Mutating a nanobody against a DUF2917 family protein

A tryptophan, flanked by a second tryptophan and several charged side chains, marks the site on this target, a DUF2917 family protein from Betaproteobacteria. The binder is a 119-residue nanobody. Every structure, and every gain, loss or tie described here, is estimated by computation rather than measured.

Target sequence: MSTCREMTLRDGEILSLSHARGREITVLAGRLWITEEASNDDVWLEAGQHANLSGDGLAVIESVGASCVEIH

Starting nanobody: QVQLVESGGGLVQAGGSLRLSCAASGYTSIIAAMGWYRQAPGKERELVAGIRTRRGSTYYADSVKGRFTISRDNAKNTVYLQMNSLKPEDTAVYYCAAVDADDPAEDYWGQGTQVTVSS

This is the structural model for those sequences.
């Protein structure tokens, strides 16, 4: 946690992004559970992985355990 | 400070069912989520199913949706993977894992249990 320069999320913390198209999320440590309004499939990101958000609607990002993430 | 012990693996015919168990012990209050990963020879380990310990929300890989069910025994810090309609492609070593709530770099792993699905 104290070594995370980017964004730190606590266990269960939720980020909601509207109009998220074009944003990229990278997990530096921990993992995220991501759902997009129009998507039938959830996305699970582990450390070292990234996801590009493509929907025009709501994206919900949940931290599973503590995490360190980048959002571009 | 968390130990995980898997059981329930074995040999089963295609179309059959198997139930895996994973018991957690030690400092189990630190666990944010538990889940099952699998690794077939020559392949990378993949997440199969996960469950949030407090809320009970579940996640499944696309390849197992509708066939596998993860559940948790509220009283015993034990998670189960009910595997139905098994296919030869499900053959792998299955690992139980637990997510540390506070340390993003800390994961806990079991020793693995072999599941073999014959044609």
């Amino acid at each position: 946690m104290s070594t995370c320069r980017e964004m730190t999320l606590r266990d269960g913390e939720i980020l909601s992004l509207s109009h998220a198209r074009g944003r990229e999320i990278t997990v530096l440590a921990g993992r995220l559970w991501i759902t997009e309004e129009a998507s039938n499939d959830d996305v699970w990101l582990e450390a070292g992985q990234h996801a590009n958000l493509s929907g025009d609607g709501l994206a919900v990002i949940e931290s599973v355990g503590a995490s360190c993430v980048e959002i571009h | 400070q968390v130990q995980l012990v898997e059981s329930g693996g074995g040999l089963v015919q295609a179309g059959g069912s198997l139930r895996l168990s994973c018991a957690a012990s030690g400092y189990t209050s630190i666990i944010a989520a538990m889940g099952w990963y699998r690794q077939a020879p020559g392949k990378e380990r993949e997440l199969v199913a996960g469950i949030r310990t407090r809320r009970g929300s579940t996640y499944y890989a696309d390849s197992v949706k509708g066939r596998f069910t993860i559940s948790r025994d509220n009283a015993k810090n034990t998670v189960y993977l009910q595997m139905n309609s098994l296919k030869p492609e499900d053959t792998a070593v299955y690992y139980c894992a637990a997510v540390d709530a506070d340390d993003p770099a800390e994961d806990y792993w079991g020793q693995g249990t072999q599941v073999t699905v014959s044609s």

Numbering runs sequentially along each chain, with no antibody scheme. Initially, the binder's L47 and Y59 rest on target W44, its CDR2 arginines pair with target D11 and E62, and its CDR3 reaches target R31 and M1. All mutations are in the binder. Each variant is built on the running best, at first the starting design, and compared with it.

1. When A33->G, R52->E and R54->L are applied, binding is predicted to weaken. In CDR2, R52 gives up salt bridges to target D11 and E62 and puts like charge beside E62, while L54 only packs against D11. In CDR1, G33 loses a faint touch on target V64. Charge reversal is a plausible cause, though it is not isolated.

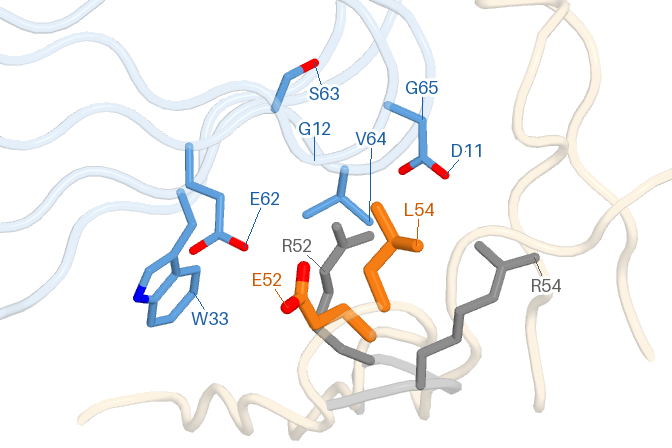
R52->E and R54->L near target D11, E62 and V64, with old side chains gray, new ones orange and target residues blue. Only one of the repeated predictions is pictured each time, with dashes for its possible hydrogen bonds; some don't hold up in repeat predictions, and the text doesn't count them.

2. Following M34->V and A105->D, predicted affinity increases. Position 34 in CDR1 has no steady target contact either way, and D105 in CDR3 only begins to graze target M1 and A29. These contacts hardly explain the gain, but both mutations enter the running best.

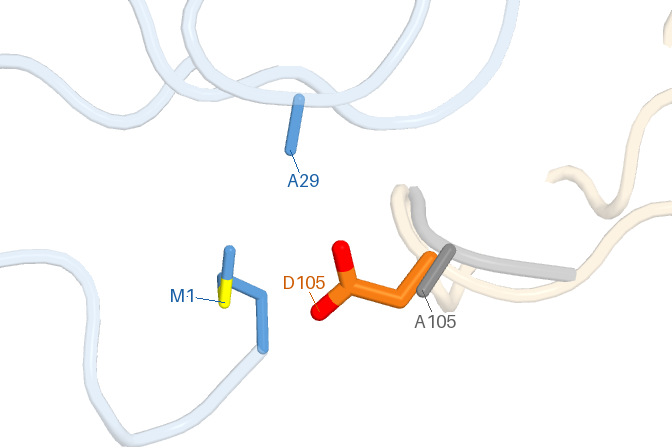
A105->D beside target M1 and A29.

3. Carrying P104->L and D105->I, the binder is impaired in modelled binding. L104 still packs on target M1, A29 and A66 and adds S67, but loses proline's backbone hydrogen bond with target G30. I105 merely brushes target S2. A more flexible CDR3 may contribute to the loss.

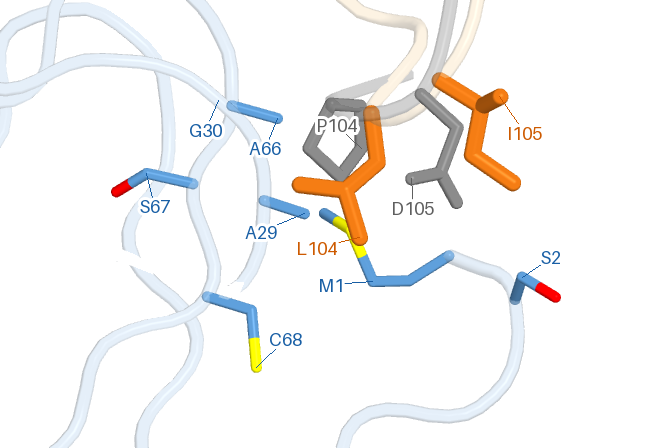
P104->L and D105->I among target M1, S2, A29 and G30.

4. R55->S makes essentially no difference to predicted complex formation. Serine abandons this CDR2 position's salt bridge to target E62, so that bridge appears dispensable, perhaps because binder R52 also pairs with E62. The running best stands.

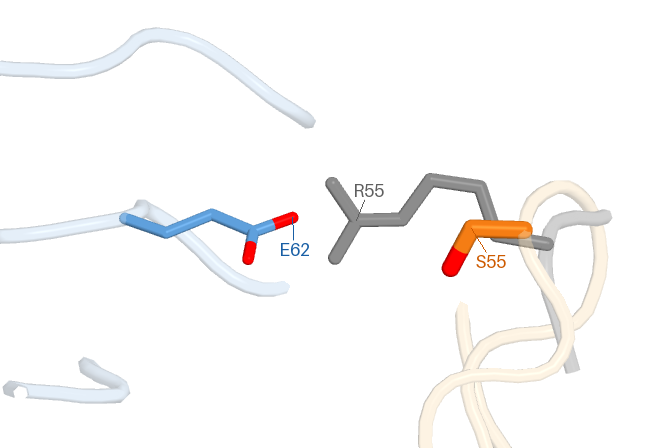
R55->S beside target E62.

5. With T58->W, binding is expected to weaken. Both side chains at this CDR2 position only skim target W33. The large ring buys no new packing, and the contacts leave the loss unexplained.

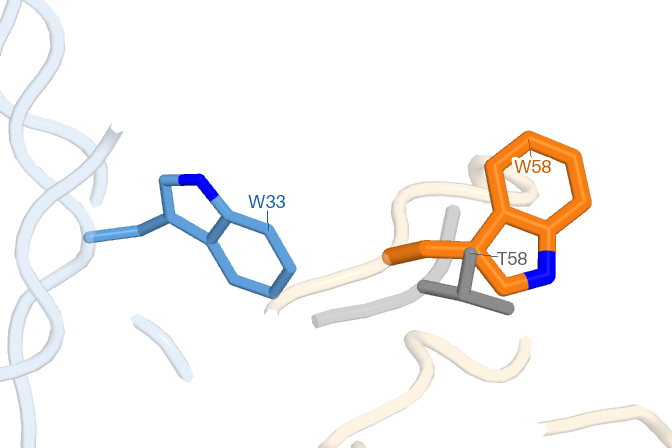
T58->W beside target W33.

6. After V99->I, computed affinity rises. Valine in CDR3 packs against target R31, whereas isoleucine also reaches W44 and V64. Its extra carbon probably fills a hydrophobic gap between them, and I99 is carried forward.

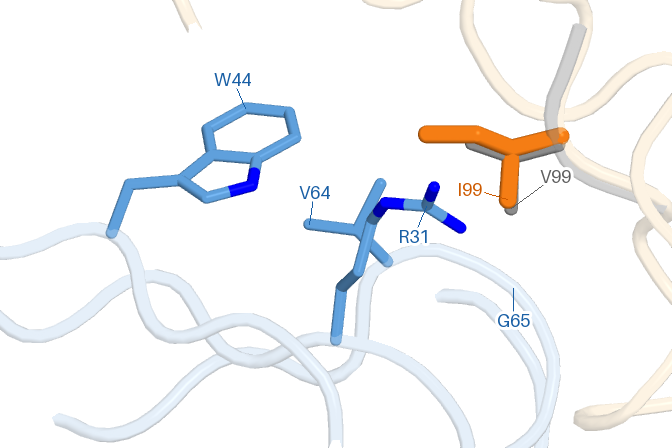
V99->I among target R31, W44 and V64.

7. Bearing T58->L and Y59->W, the binder is about unchanged in predicted binding. L58 remains marginal to target W33. W59 keeps tyrosine's packing on target W33, D42 and W44 and adds a hydrogen bond to the D42 backbone, without evident net benefit. Neither mutation is kept.

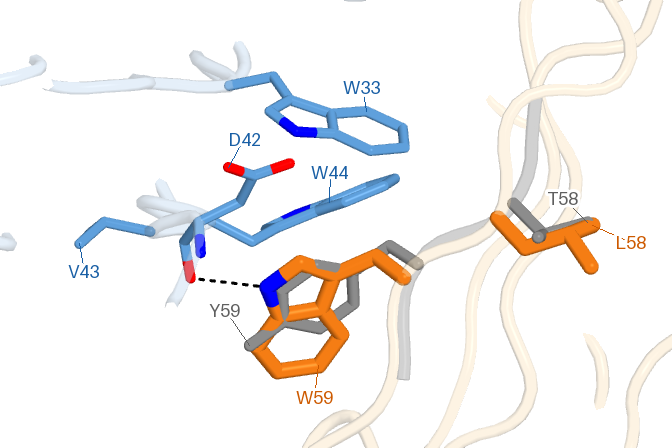
Y59->W and T58->L near target W33, D42 and W44.

8. The modelled consequence of A101->L is weaker binding. Like alanine, leucine in CDR3 packs on target D11 and shares a backbone hydrogen bond with A66. Binder R52, however, shifts from target W33 toward E62 and S63, suggesting that the added bulk disturbs its surroundings.

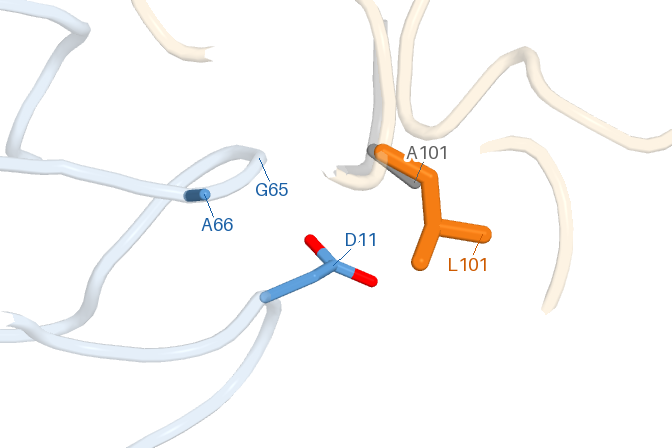
A101->L near target D11, G65 and A66.

9. When D102->E is applied, predicted binding persists at about the same level. Either acid barely reaches target M1 and A66, so the extra length seems immaterial at this edge of CDR3. D102 stays.

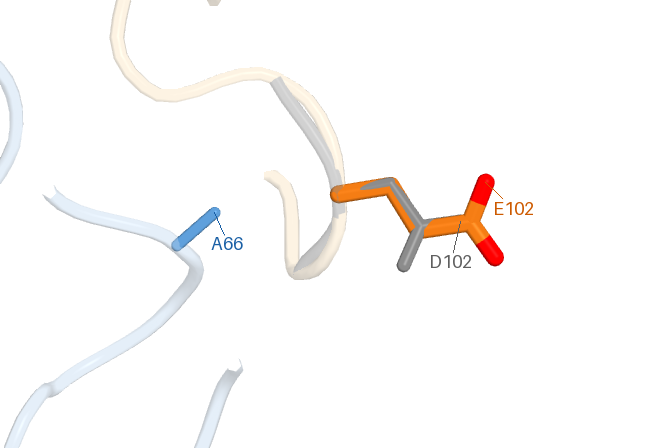
D102->E beside target A66.

10. Following R55->K, I99->T and P104->T, predicted affinity falls steeply. No reliable complex emerges, so the new contacts are unknown. Since R55 appears dispensable, the likelier cause is placing polar threonines where I99 and P104 make largely nonpolar contacts.

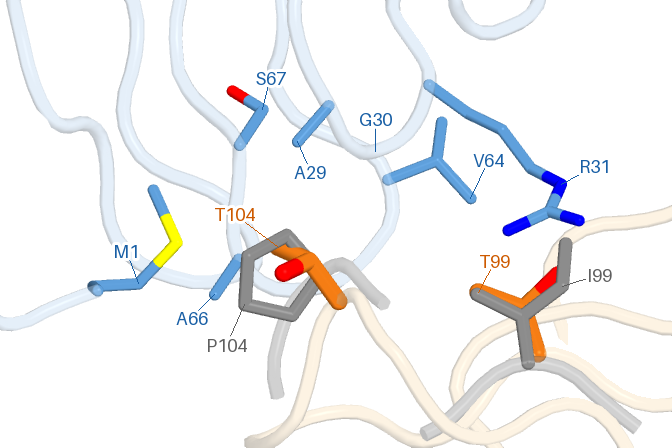
P104->T and I99->T with target M1, A29, R31 and V64.

11. Carrying R54->K and P104->L, the binder is expected to bind less well. Position 54 has no steady contact in the running best or the variant. L104 reaches target S2, S67 and C68 but loses M1 and, again, the G30 backbone bond. Wider reach alone does not seem sufficient here.

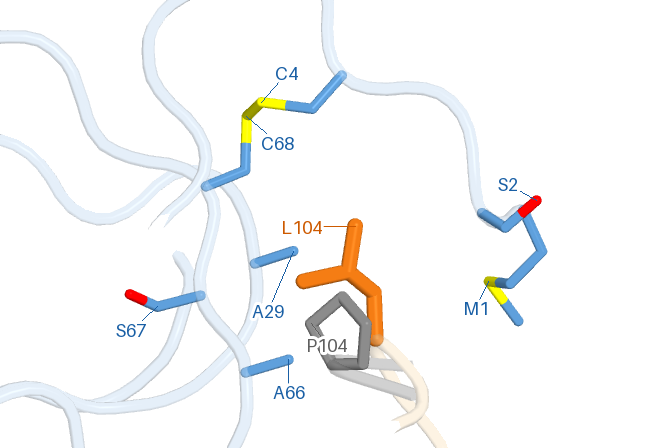
P104->L among target M1, S2, A29 and C68.

12. R52->K with A101->L brings a large predicted loss. L101 retains alanine's contacts, while K52 keeps target W33 and E62 but loses D11 and V64. The drop exceeds that for A101->L alone, suggesting that arginine's broad charged group spans the two acids as lysine cannot.

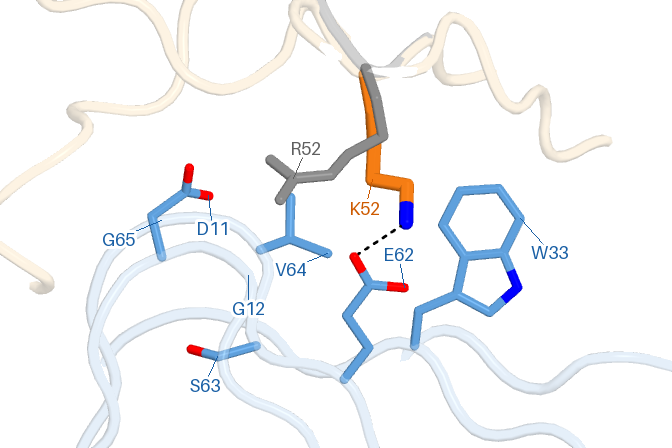
R52->K near target D11, W33, E62 and V64.

13. With D100->E, D102->M and D107->N in CDR3, modelled binding weakens. Positions 100 and 102 remain peripheral, but neutral N107 cannot keep the salt bridge to target R31. Binder Y37 also loses its hydrogen bond to R31, and binder R55 its bridge to target E62. Poorer pairing with R31 is a reasonable, unisolated explanation.

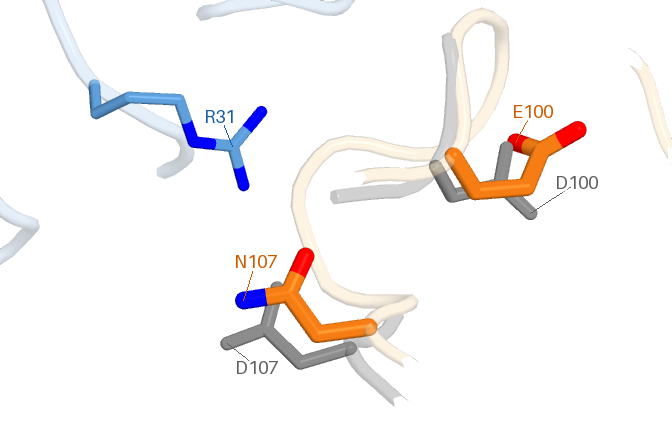
D100->E and D107->N beside target R31.

14. After S57->P, computed affinity decreases. Proline still packs on target W33, but binder R55 loses its bridge to target E62 and binder Y59 leaves target D42. Losing that bridge is tolerated in variant 4, so a distorted CDR2 backbone seems the likelier cause.

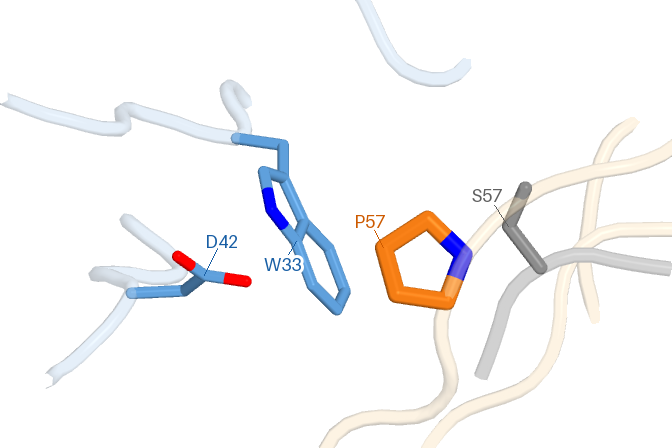
S57->P near target W33 and D42.

15. Bearing A33->L, R52->S and T58->R, the binder is severely impaired in predicted binding. Its placement is too uncertain to assign contacts. Serine cannot replace R52's salt bridges to target D11 and E62, although either accompanying mutation may also contribute.

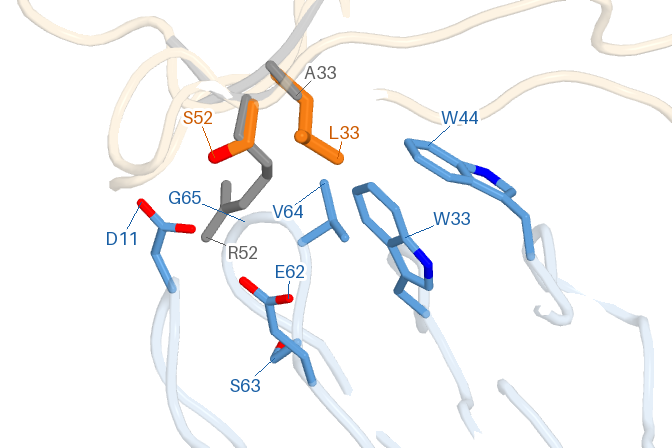
R52->S and A33->L, laid onto the earlier design's pose, near target D11, E62 and V64.

16. Y59->I leaves predicted complex formation much as it was. Isoleucine preserves packing on target W33, D42 and W44 and adds V43. Together with variant 7, this suggests that hydrophobic bulk matters more here than an aromatic ring. Y59 is retained.

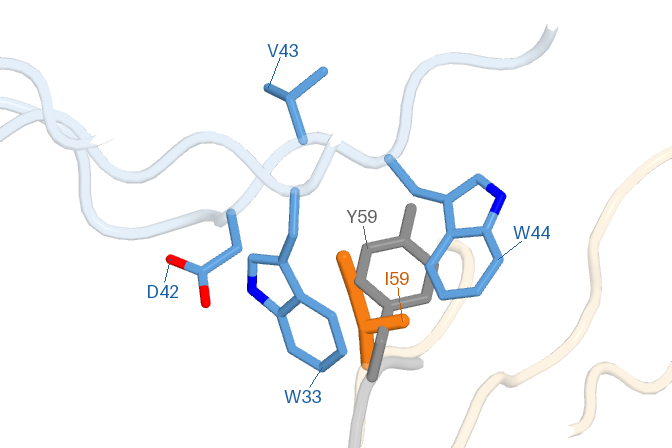
Y59->I among target W33, D42, V43 and W44.

17. When A33->V, R55->A and P104->Y are applied, binding is predicted to strengthen. V33 turns a slight touch on target V64 into packing, and A55 drops the bridge to target E62, to which binder Y59 now hydrogen-bonds. Y104 keeps proline's packing and extends to target S2, C4, S67 and C68. Unlike leucine, it replaces the lost G30 bond, hydrogen-bonding to the backbone of S2 and C4. No mutation can be credited alone, and all three are carried forward.

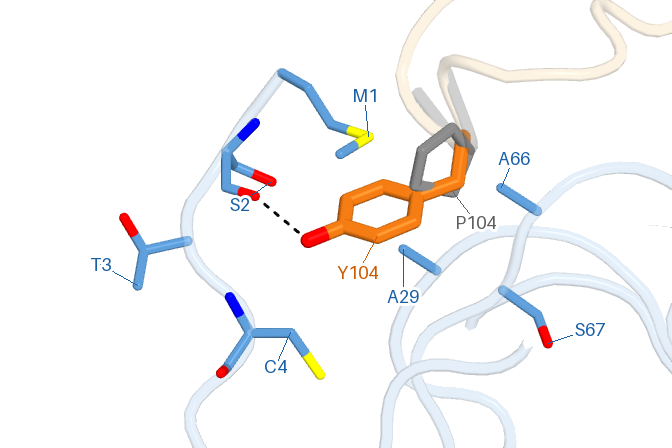
P104->Y among target M1, S2, C4, A29 and A66.

18. Following R52->Y, Y104->P and D105->V, predicted affinity drops sharply. No dependable pose results. The mutations remove R52's salt bridges, Y104's broad packing and the hydrogen bonds D105 now makes to target S2. Proline serves at 104 in earlier designs, so its return is unlikely to be the whole cause.

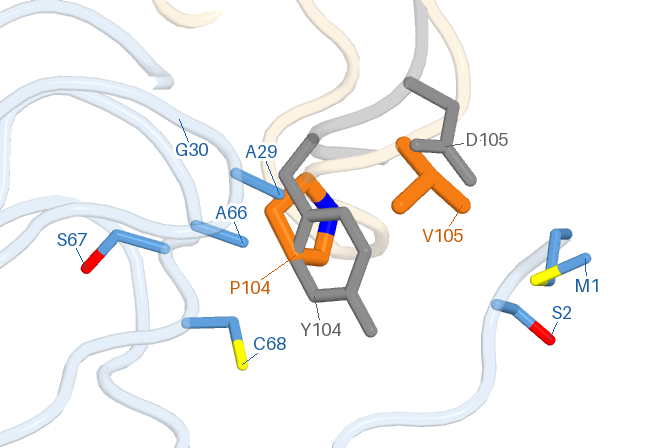
Y104->P and D105->V with target M1, S2, A29 and A66.

19. Carrying Y104->D, the binder is greatly impaired in modelled binding. Aspartate holds only target M1, through packing and a backbone hydrogen bond, and binder D105 loses its bonds to target S2. A short, charged side chain apparently cannot cover this largely nonpolar patch or support the neighboring contacts.

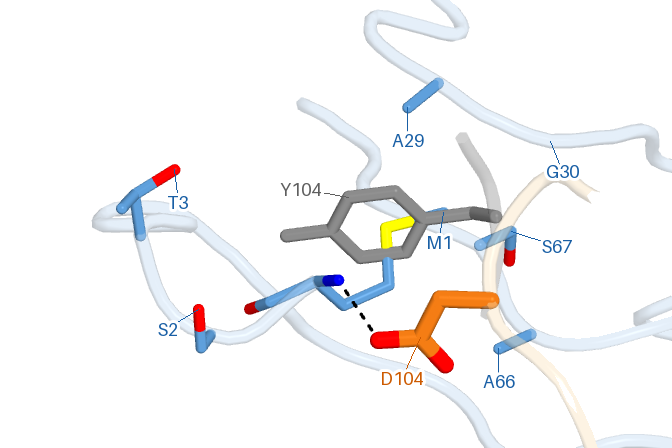
Y104->D among target M1, S2, A29 and A66.

The overall best is variant 17, which carries A33->V, M34->V, R55->A, V99->I, P104->Y and A105->D. Its interface is confidently modelled, and it is predicted to bind far better than the starting design.

Final nanobody: QVQLVESGGGLVQAGGSLRLSCAASGYTSIIAVVGWYRQAPGKERELVAGIRTRAGSTYYADSVKGRFTISRDNAKNTVYLQMNSLKPEDTAVYYCAAIDADDYDEDYWGQGTQVTVSS

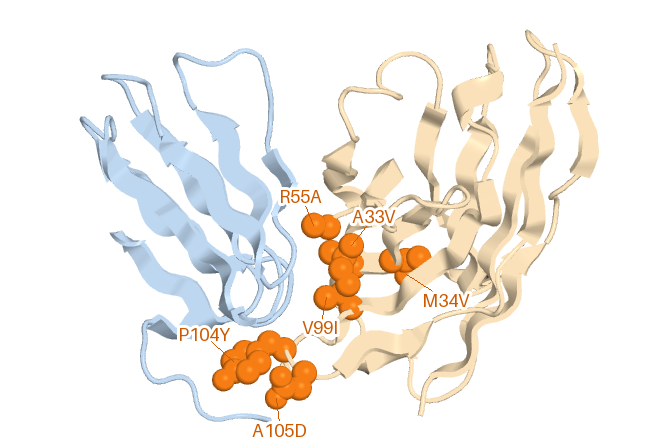
The final complex, with the target pale blue, the binder pale orange and side chains that differ from the start as orange spheres.

Against this target, the predictions favor arginine at binder position 52, bridging target D11 and E62, and isoleucine at 99, between target R31, W44 and V64. They favor tyrosine at 104, combining packing with hydrogen bonds to the target's N-terminal backbone. Position 59 accepts various large hydrophobic side chains against target W33 and W44, while 101 does better with alanine than leucine. With less direct evidence, they favor valine at 33 against target V64, and aspartates at 105 and 107 facing target S2 and R31. The salt bridge from 55 appears optional. The changes to avoid are replacing R52, proline at 57, tryptophan at 58, added bulk at 101 and a small, charged side chain at 104.